Researcher: The target is a sporulation-control protein, with this sequence: MVFKRLLGALGVGGPTVDTVLSTPTVYPGGTVHGQVNLVGGDRDAEINGITLCLVARVEVEYEDGEAHRTQEFAPLRVSGPLRLAAGERRAVPFALPVPWEAPLTVVDGHHLSGMALGVRTDVDIAGQLDRGDTDPLAVQPLPVQQRVLEALSALGFHFHRADLEAGHIRGTGQTLPFYQEIEYKAAPQFAHRCNEVELSFVTDPYRVEVVLEFDKRGMFHSGDSVRTFVLDHGAGQHDLSGTVDGWVRGVLGH

The starting design is a 92-residue minibinder: GKRRIEIDEDTFKVTFEFDSEDEVEDILKNEEFQEAIEVIAKRLKDKDGYDLSLKKEGNKLIFTFKIKNPKALKVLLFIAELLKELIDEILQ

The predicted pose of the binder on its target:
């Protein structure tokens, strides 16, 4: 008697959960569509609610090193209380808004090395541990972001990796507790001035803040190697190679 | 036996301490207990995001749960009480 109650509280014989994304690739500011599929277990269950969120692996710096942690963001309650009969199949549809600041995970169909992003489902079931599910999510660049990435590549900068950092970029409109760094090795014509450039986007519905941080060489070493440039979304309709070249040369001094 | 509960930011730990290692061995050899642990390990490691471990340290049994959500604490405290009742029933 106690044994069966213990198994039940641990979720054994309870409902199963499988979340399916119908839009597994999205843009920042877009929407993830899908459904939470529930299958009742051995007994009727009282579900208190269903919540989705985005989850990302974020690097956190400590005095003695760095570590990664799972950061939840963009929570959405997709269902209130419901009863699920034993063996019953139920689909709960959802539309999860994607923050404009969402990190990019794919570019030109290729996964950015270092990125991990997903949709986490949590089903709150009375009298037992919650049931969960996590599904991979791909985020591709908005047109304006794509043009900036293309411009850096056209100038000869070489993509190295991407990462999420806990913290806030000073002087930007960032609202998430973390930001993405997209790291490039310096183009040959700039290699004598810097080793690397780190790119971050801080995007909202009206504009994109493009943050460039340069790892300058030698006597050009300075704490003021970070610059923020502002584009509206319409800039994505045009080639930005000349604009970005001008940014880089302006920071590095030719 | 005696029960000790420790709660950290991401873990919920229940330690049962007994008078002897023989009592721990009696629990671990119990068919119903073995089935419980086996089913729990298989079921909870799927896509649920919980991680349960069981460890023997001499005259102690230690259950460790990864805390996914602070609101799960009430359920975990209930589970700890049920674990105590099961263990008492086995040793009786």
């Amino acid at each position: 008697m106690v044994f069966k109650r213990l198994l039940g509280a641990l979720g054994v014989g309870g409902p199963t959960v499988d979340t399916v994304l119908s839009t597994p690739t999205v843009y920042p500011g877009g929407t993830v569509h899908g459904q939470v599929n529930l299958v009742g277990g051995d007994r009727d269950a009282e579900i208190n609610g269903i919540t989705l969120c985005l989850v990302a692996r974020v690097e956190v710096e400590y005095e003695d090193g760095e570590a990664h942690r799972t950061q939840e963001f963009a929570p959405l309650r997709v269902s209130g209380p419901l009863r699920l009969a034993a063996g019953e199949r139920r689909a709960v549809p959802f539309a999860l808004p994607v923050p404009w600041e969402a990190p990019l995970t794919v570019v030109d169909g290729h996964h950015l090395s270092g990125m991990a992003l997903g949709v986490r489902t949590d089903v709150d079931i009375a009298g037992q541990l919650d049931r969960g599910d996590t599904d991979p999510l791909a985020v591709q660049p908005l047109p304006v972001q794509q043009r900036v990435l293309e411009a850096l590549s056209a100038l000869g900068f070489h993509f190295h990796r991407a990462d999420l950092e806990a913290g806030h970029i000073r002087g930007t409109g960032q609202t998430l507790p973390f930001y993405q760094e997209i790291e490039y090795k310096a183009a040959p014509q700039f290699a004598h001035r810097c080793n690397e450039v780190e790119l971050s986007f801080v995007t909202d519905p009206y504009r994109v803040e493009v943050v460039l941080e340069f790892d300058k060489r030698g006597m050009f070493h300075s704490g003021d190697s970070v610059r923020t440039f502002v584009l509206d979304h319409g800039a994505g309709q045009h080639d930005l190679s000349g604009t970005v070249d001008g940014w880089v040369r302006g920071v590095l001094g030719h | 036996g005696k029960r000790r509960i420790e709660i950290d930011e991401d873990t919920f730990k229940v330690t049962f301490e007994f008078d002897s290692e023989d009592e721990v061995e009696d629990i671990l050899k119990n068919e119903e207990f073995q089935e419980a642990i086996e089913v729990i390990a298989k079921r909870l490691k799927d896509k649920d995001g919980y991680d349960l471990s069981l460890k023997k340290e001499g005259n102690k049994l230690i259950f460790t749960f990864k805390i996914k959500n602070p609101k799960a604490l009430k359920v975990l405290l209930f589970i700890a009480e049920l674990l105590k009742e099961l263990i008492d029933e086995i040793l009786q």

How does it sit?

Modeller: Every structure and binding effect here is computed rather than measured. Binder helices 2 and 3 gather around the target's helical Phe3, Leu6, Ala9 and Leu10. Nearby, binder Tyr50, Val75, Leu76 and Ile79 meet target loop residue Leu129, while binder Lys47, Asp48 and Lys68 form salt bridges.

Researcher: Imagine the binder with arginine in place of Asp48, glutamine in place of Leu76 and glutamine in place of Glu89. How does its affinity compare?

Modeller: Far lower, by prediction. Asp48 pairs with target Arg131, Leu76 touches target Leu129, and Glu89 only grazes target Val2. Charge repulsion and poorer hydrophobic packing are plausible causes, but the mutant has no reliable pose.

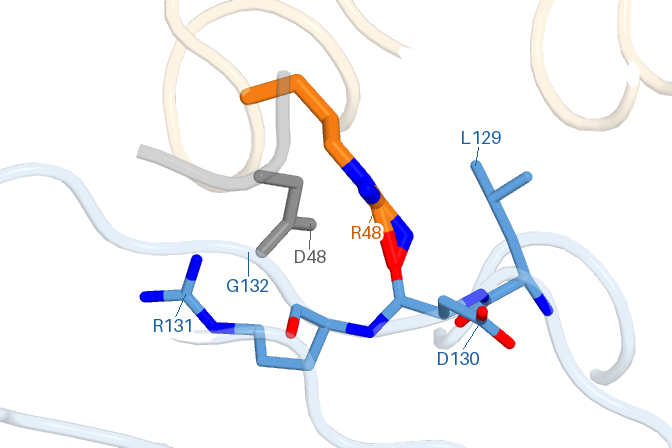
Arginine (orange) in place of Asp48 (gray), with target Leu129, Asp130 and Arg131 (blue). These views use one predicted model apiece and draw its polar contacts as dashes; a bond that most other predictions lack is treated as absent in the text.

Researcher: Does phenylalanine in place of Glu32, with proline in place of Ala36, tighten binding?

Modeller: No, predicted binding is weaker. Both original residues lie on helix 2 against target Phe3. The new contacts are uncertain, though proline may distort that helix.

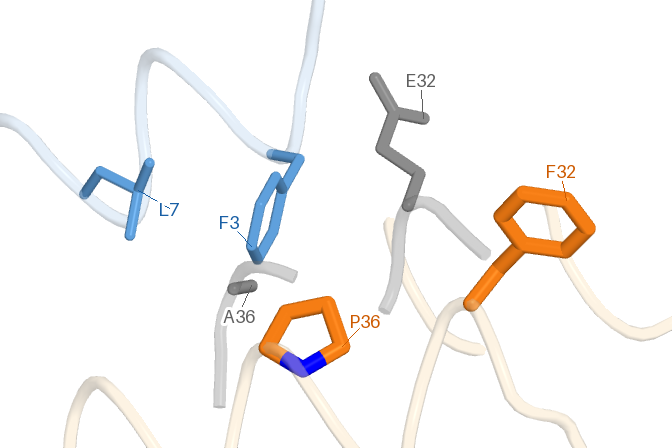
Proline in place of Ala36 and phenylalanine in place of Glu32, with target Phe3 and Leu7.

Researcher: What comes of glutamine in place of Glu35, phenylalanine in place of Tyr50 and phenylalanine in place of Ile79?

Modeller: A predicted reduction. Glu35 touches target Phe3, Tyr50 hydrogen-bonds to target Asp130's backbone, and Ile79 nestles among target Ala9, Leu10 and Leu129. A ring might crowd that junction, although the mutant cannot be placed confidently.

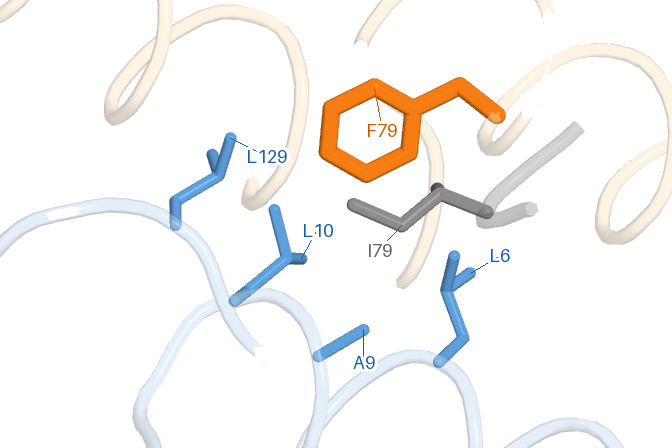
Phenylalanine in place of Ile79, with target Leu6, Ala9, Leu10 and Leu129.

Researcher: How does affinity compare with leucine in place of Glu32, aspartate in place of Glu35 and serine in place of Ala36?

Modeller: It is predicted to be much lower. All three originals contact target Phe3. The new arrangement is unresolved, but short, polar aspartate and serine probably cover that ring poorly.

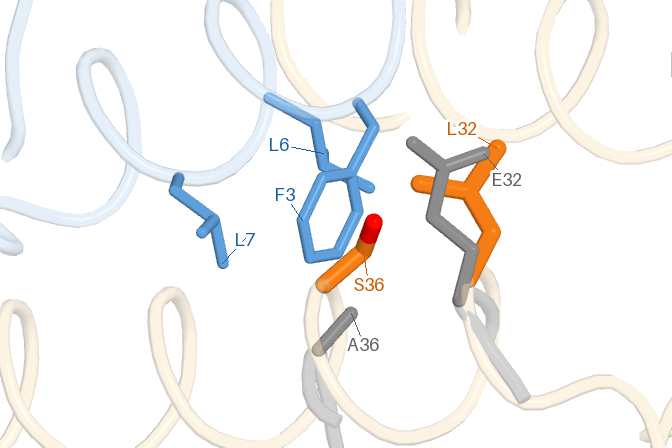
Serine in place of Ala36 and leucine in place of Glu32, overlaid on the parent pose with target Phe3, Leu6 and Leu7.

Researcher: Is binding tighter with leucine in place of both Ile40 and Lys47?

Modeller: No, it is modelled as weaker. On helix 2, Ile40 meets target Leu10 and Lys47 pairs with target Asp133. Leucine cannot keep that salt bridge, but no dependable pose emerges and neither mutation can be singled out.

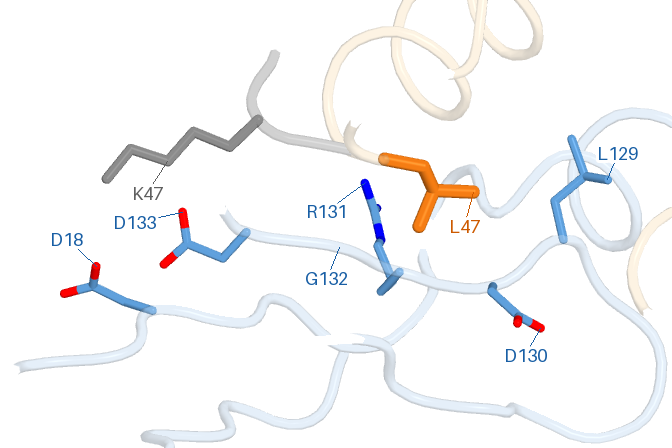
Leucine in place of Lys47, overlaid on the parent pose with target Asp130, Arg131 and Asp133.

Researcher: What follows from glutamate in place of Lys47, leucine in place of Tyr50 and phenylalanine in place of Leu86?

Modeller: Predicted binding drops. The originals contact target Asp133, the Leu129 loop and Phe3, respectively. Glutamate may be repelled by the target's aspartates, though its placement is unknown.

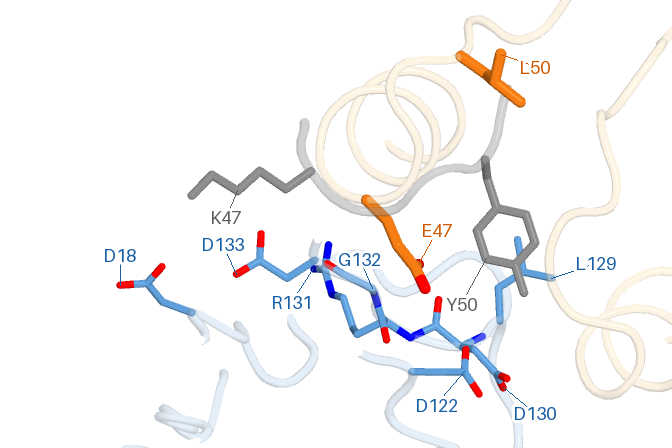
Glutamate in place of Lys47 and leucine in place of Tyr50, overlaid on the parent pose with target Leu129, Asp130 and Asp133.

Researcher: Picture valine in place of Arg43 and phenylalanine in place of Leu82. Where does affinity stand?

Modeller: Far below the parent's, in the prediction. Arg43 touches target Val12, close to the like charge of target Arg131, while Leu82 rests against target Arg5 and Leu6. Lost reach or added bulk could hurt, but there is no trustworthy pose to check.

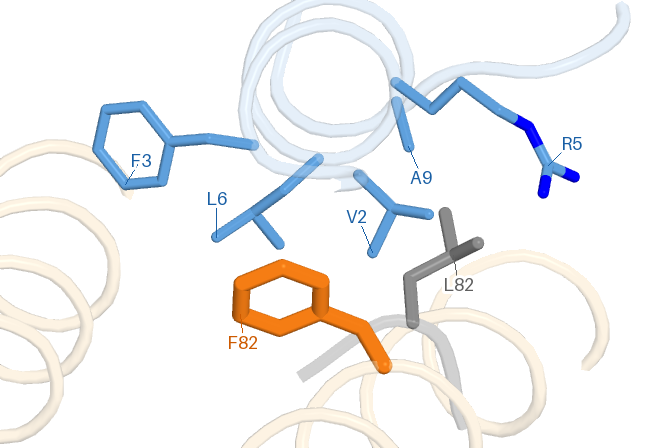
Phenylalanine in place of Leu82, with target Arg5, Leu6 and Ala9.

Researcher: Do leucine in place of Ile40, histidine in place of Leu44 and threonine in place of Asp48 strengthen binding?

Modeller: No, they are expected to weaken it. Ile40 contacts target Leu10, which Leu44 just brushes, and Asp48 bridges to target Arg131. Polar histidine may suit those greasy surroundings poorly, though the mutant's geometry is unclear.

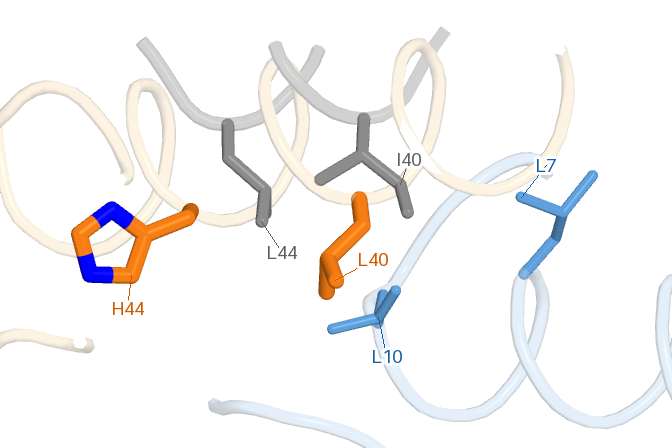
Leucine in place of Ile40 and histidine in place of Leu44, overlaid on the parent pose with target Leu7 and Leu10.

Researcher: What is the outcome of threonine in place of Leu76, arginine in place of Ile79 and lysine in place of Glu85?

Modeller: A large predicted loss, with no settled pose. Leu76 and Ile79 supply hydrophobic contacts around target Leu129, and Glu85 pairs with target Arg5. The mutant plausibly buries a charge and turns that attraction into repulsion.

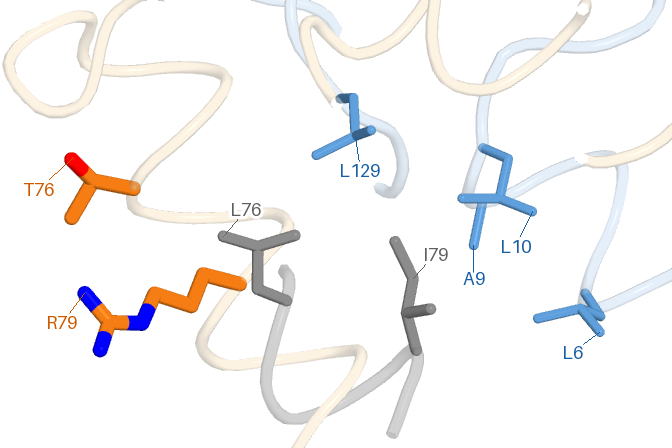
Arginine in place of Ile79 and threonine in place of Leu76, overlaid on the parent pose with target Leu10 and Leu129.

Researcher: How does affinity compare with arginine in place of Asp26, aspartate in place of Tyr50 and lysine in place of Val75?

Modeller: Predicted affinity is far higher, and this becomes the parent sequence. On helix 3, Val75 simply touches target Gln128 and Leu129. Lysine keeps those contacts, adds salt bridges to target Asp124 and Asp130, and hydrogen-bonds to the target backbone at Ile125 and Gln128. Its charged tip appears well matched to this oxygen-rich site.

Asp50 gives up tyrosine's contacts, and position 26, on helix 1, makes no lasting contact either way. The binder also shifts: Lys47 trades target Asp133 for Asp122, while Val39 and Arg43 engage target Leu10. Lys75 is the likeliest contributor, though it is not tested alone.

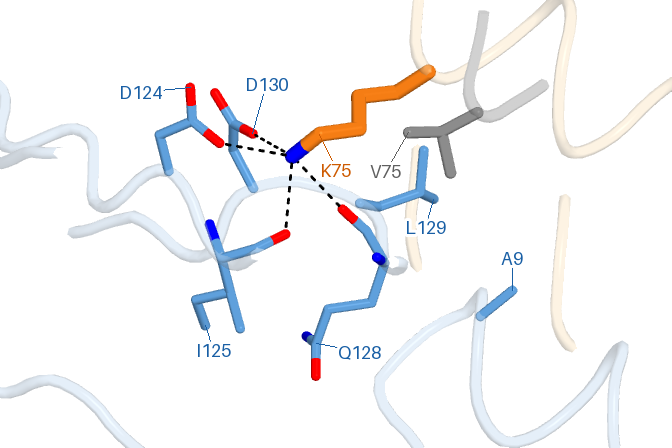
Lysine in place of Val75, with target Asp124, Ile125, Gln128 and Asp130.

Researcher: Is binding tighter with glutamine in place of Glu32 and arginine in place of both Lys47 and Lys75?

Modeller: No, predicted binding is essentially unchanged, so the parent sequence stays. Gln32 still touches target Phe3. Arg47 keeps the bridge to target Asp122 and adds one to Asp130, but approaches the target's positive Arg120. Arg75 loses the target Asp124 bridge and both backbone bonds. Gains and losses may cancel.

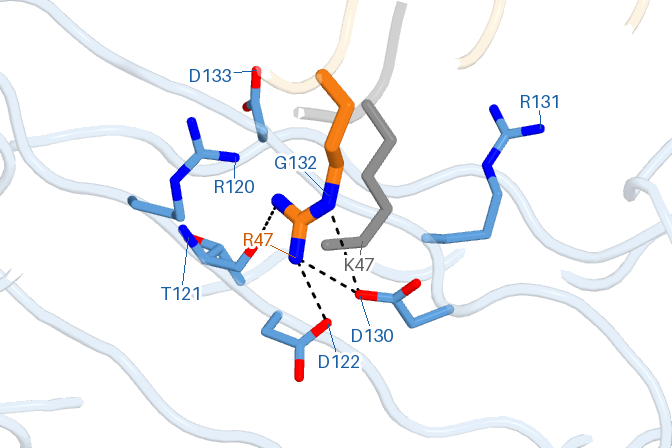
Arginine in place of Lys47, with target Arg120, Asp122 and Asp130.

Researcher: What comes of isoleucine in place of Ala36 and leucine in place of Ile40?

Modeller: A predicted improvement, and both carry forward. Ala36 reaches only target Phe3, whereas isoleucine also reaches target Leu6, Leu7 and Leu10. Leu40 retains the contact with target Leu10. Fuller coverage of this hydrophobic helix face probably explains the gain.

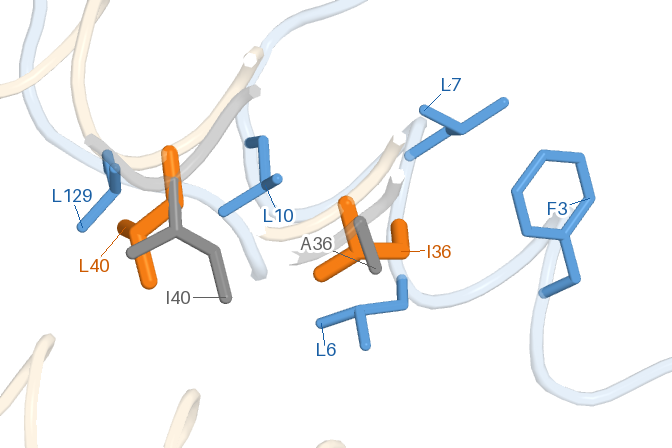
Isoleucine in place of Ala36 and leucine in place of Ile40, with target Phe3, Leu6, Leu7 and Leu10.

Researcher: Imagine leucine in place of Glu32, glutamine in place of Glu35 and alanine in place of Glu89. How does affinity compare?

Modeller: It is computed to be lower. Positions 32 and 35 still meet target Phe3, but alanine loses Glu89's contact with target Val2. Elsewhere, Lys47 loses its bridge to target Asp122. Either loss could matter.

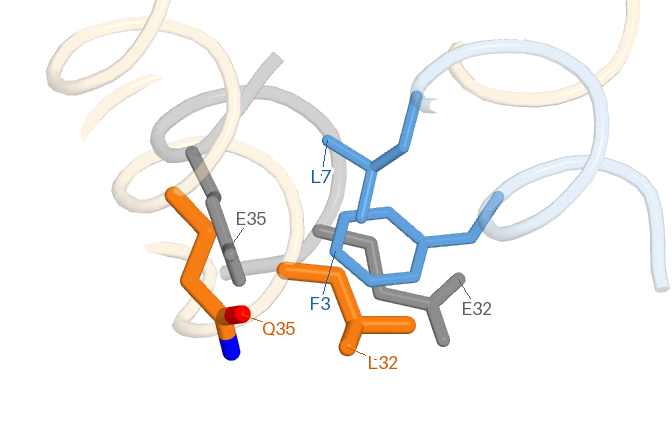
Glutamine in place of Glu35 and leucine in place of Glu32, with target Phe3 and Leu7.

Researcher: Does a mutant with threonine in place of Ile79, proline in place of Glu85 and aspartate in place of Glu89 bind more tightly?

Modeller: No, predicted binding is far weaker. Ile79 spans target Leu6, Ala9, Leu10 and Leu129, both glutamates touch target Val2, and Glu85 pairs with target Arg5. The new contacts are undetermined, but threonine offers less hydrophobic surface and proline may disrupt helix 3.

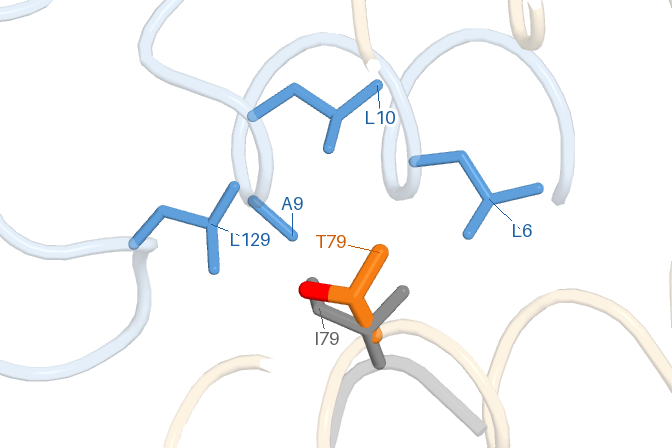
Threonine in place of Ile79, with target Leu6, Ala9, Leu10 and Leu129.

Researcher: What results from leucine in place of Lys47, arginine in place of Lys75 and threonine in place of Phe78?

Modeller: A reduction in modelled binding. Leu47 loses the bridge to target Asp122, and Thr78 loses phenylalanine's contact with target Gly127. Arg75 preserves lysine's polar contacts this time, so removing the ring may matter, though its effect is not isolated.

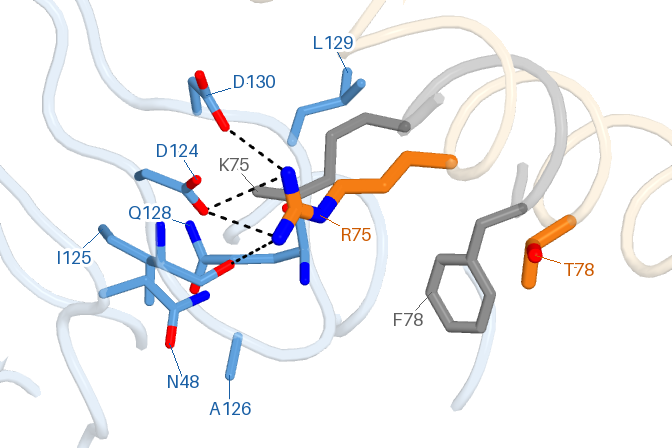
Arginine in place of Lys75 and threonine in place of Phe78, with target Asp124, Gln128 and Asp130.

Researcher: How does affinity compare with glutamate in place of Lys42, leucine in place of Lys47 and threonine in place of Asp48?

Modeller: It is predicted to be higher, and all three are kept. Leu47 exchanges a salt bridge for packing against target Asp122, Leu129 and Asp130. Thr48 swaps a bridge to target Arg120 for a backbone hydrogen bond. Position 42 has no persistent contact before or after. Meanwhile, binder Lys68 gains bridges to target Glu72 and Asp122, and binder Lys71 to target Asp124, which may compensate. Leu47 and Thr48 also appear in losing mutants, so their value seems to depend on context.

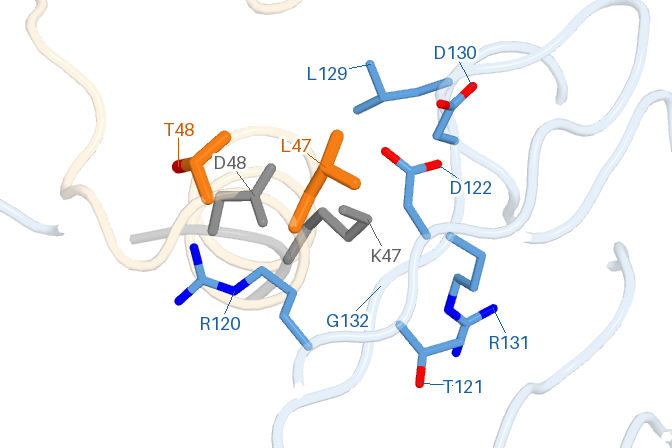
Leucine in place of Lys47 and threonine in place of Asp48, with target Arg120, Asp122, Leu129 and Asp130.

Researcher: Which design is best overall?

Modeller: That mutant, with a confidently modelled interface and far stronger predicted binding than the start: GKRRIEIDEDTFKVTFEFDSEDEVERILKNEEFQEIIEVLAERLKDLTGDDLSLKKEGNKLIFTFKIKNPKALKKLLFIAELLKELIDEILQ

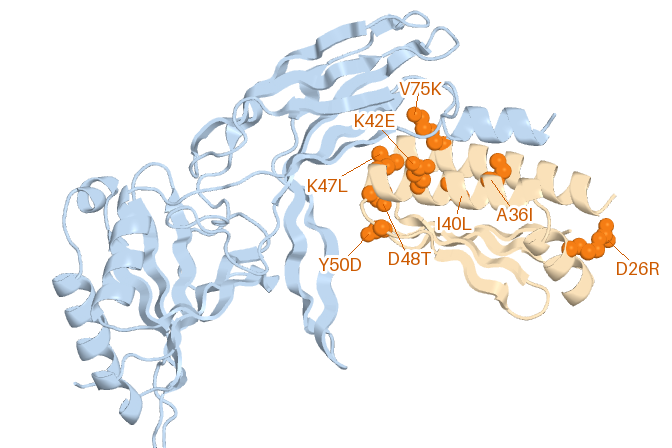
The final complex, with the target pale blue, the binder pale orange and side chains that differ from the start as orange spheres.

Researcher: So what does this target want from a binder?

Modeller: The predictions favor aliphatic side chains at binder positions 36, 39, 40, 79, 82, 83 and 86, covering the target helix from Phe3 to Leu10. Binder Phe78 and glutamates at 32, 35, 85 and 89 border that patch. They also favor lysine at 75 for target Asp124, Asp130 and the nearby backbone, supported by binder Lys68 and Lys71, with Leu47 and Thr48 suitable in that setting.

They disfavor proline in the contacting helices, polar or aromatic replacements at 79, and positive charge at 48 or 85, facing target arginines. Every mutant combines mutations, so these preferences remain inferences.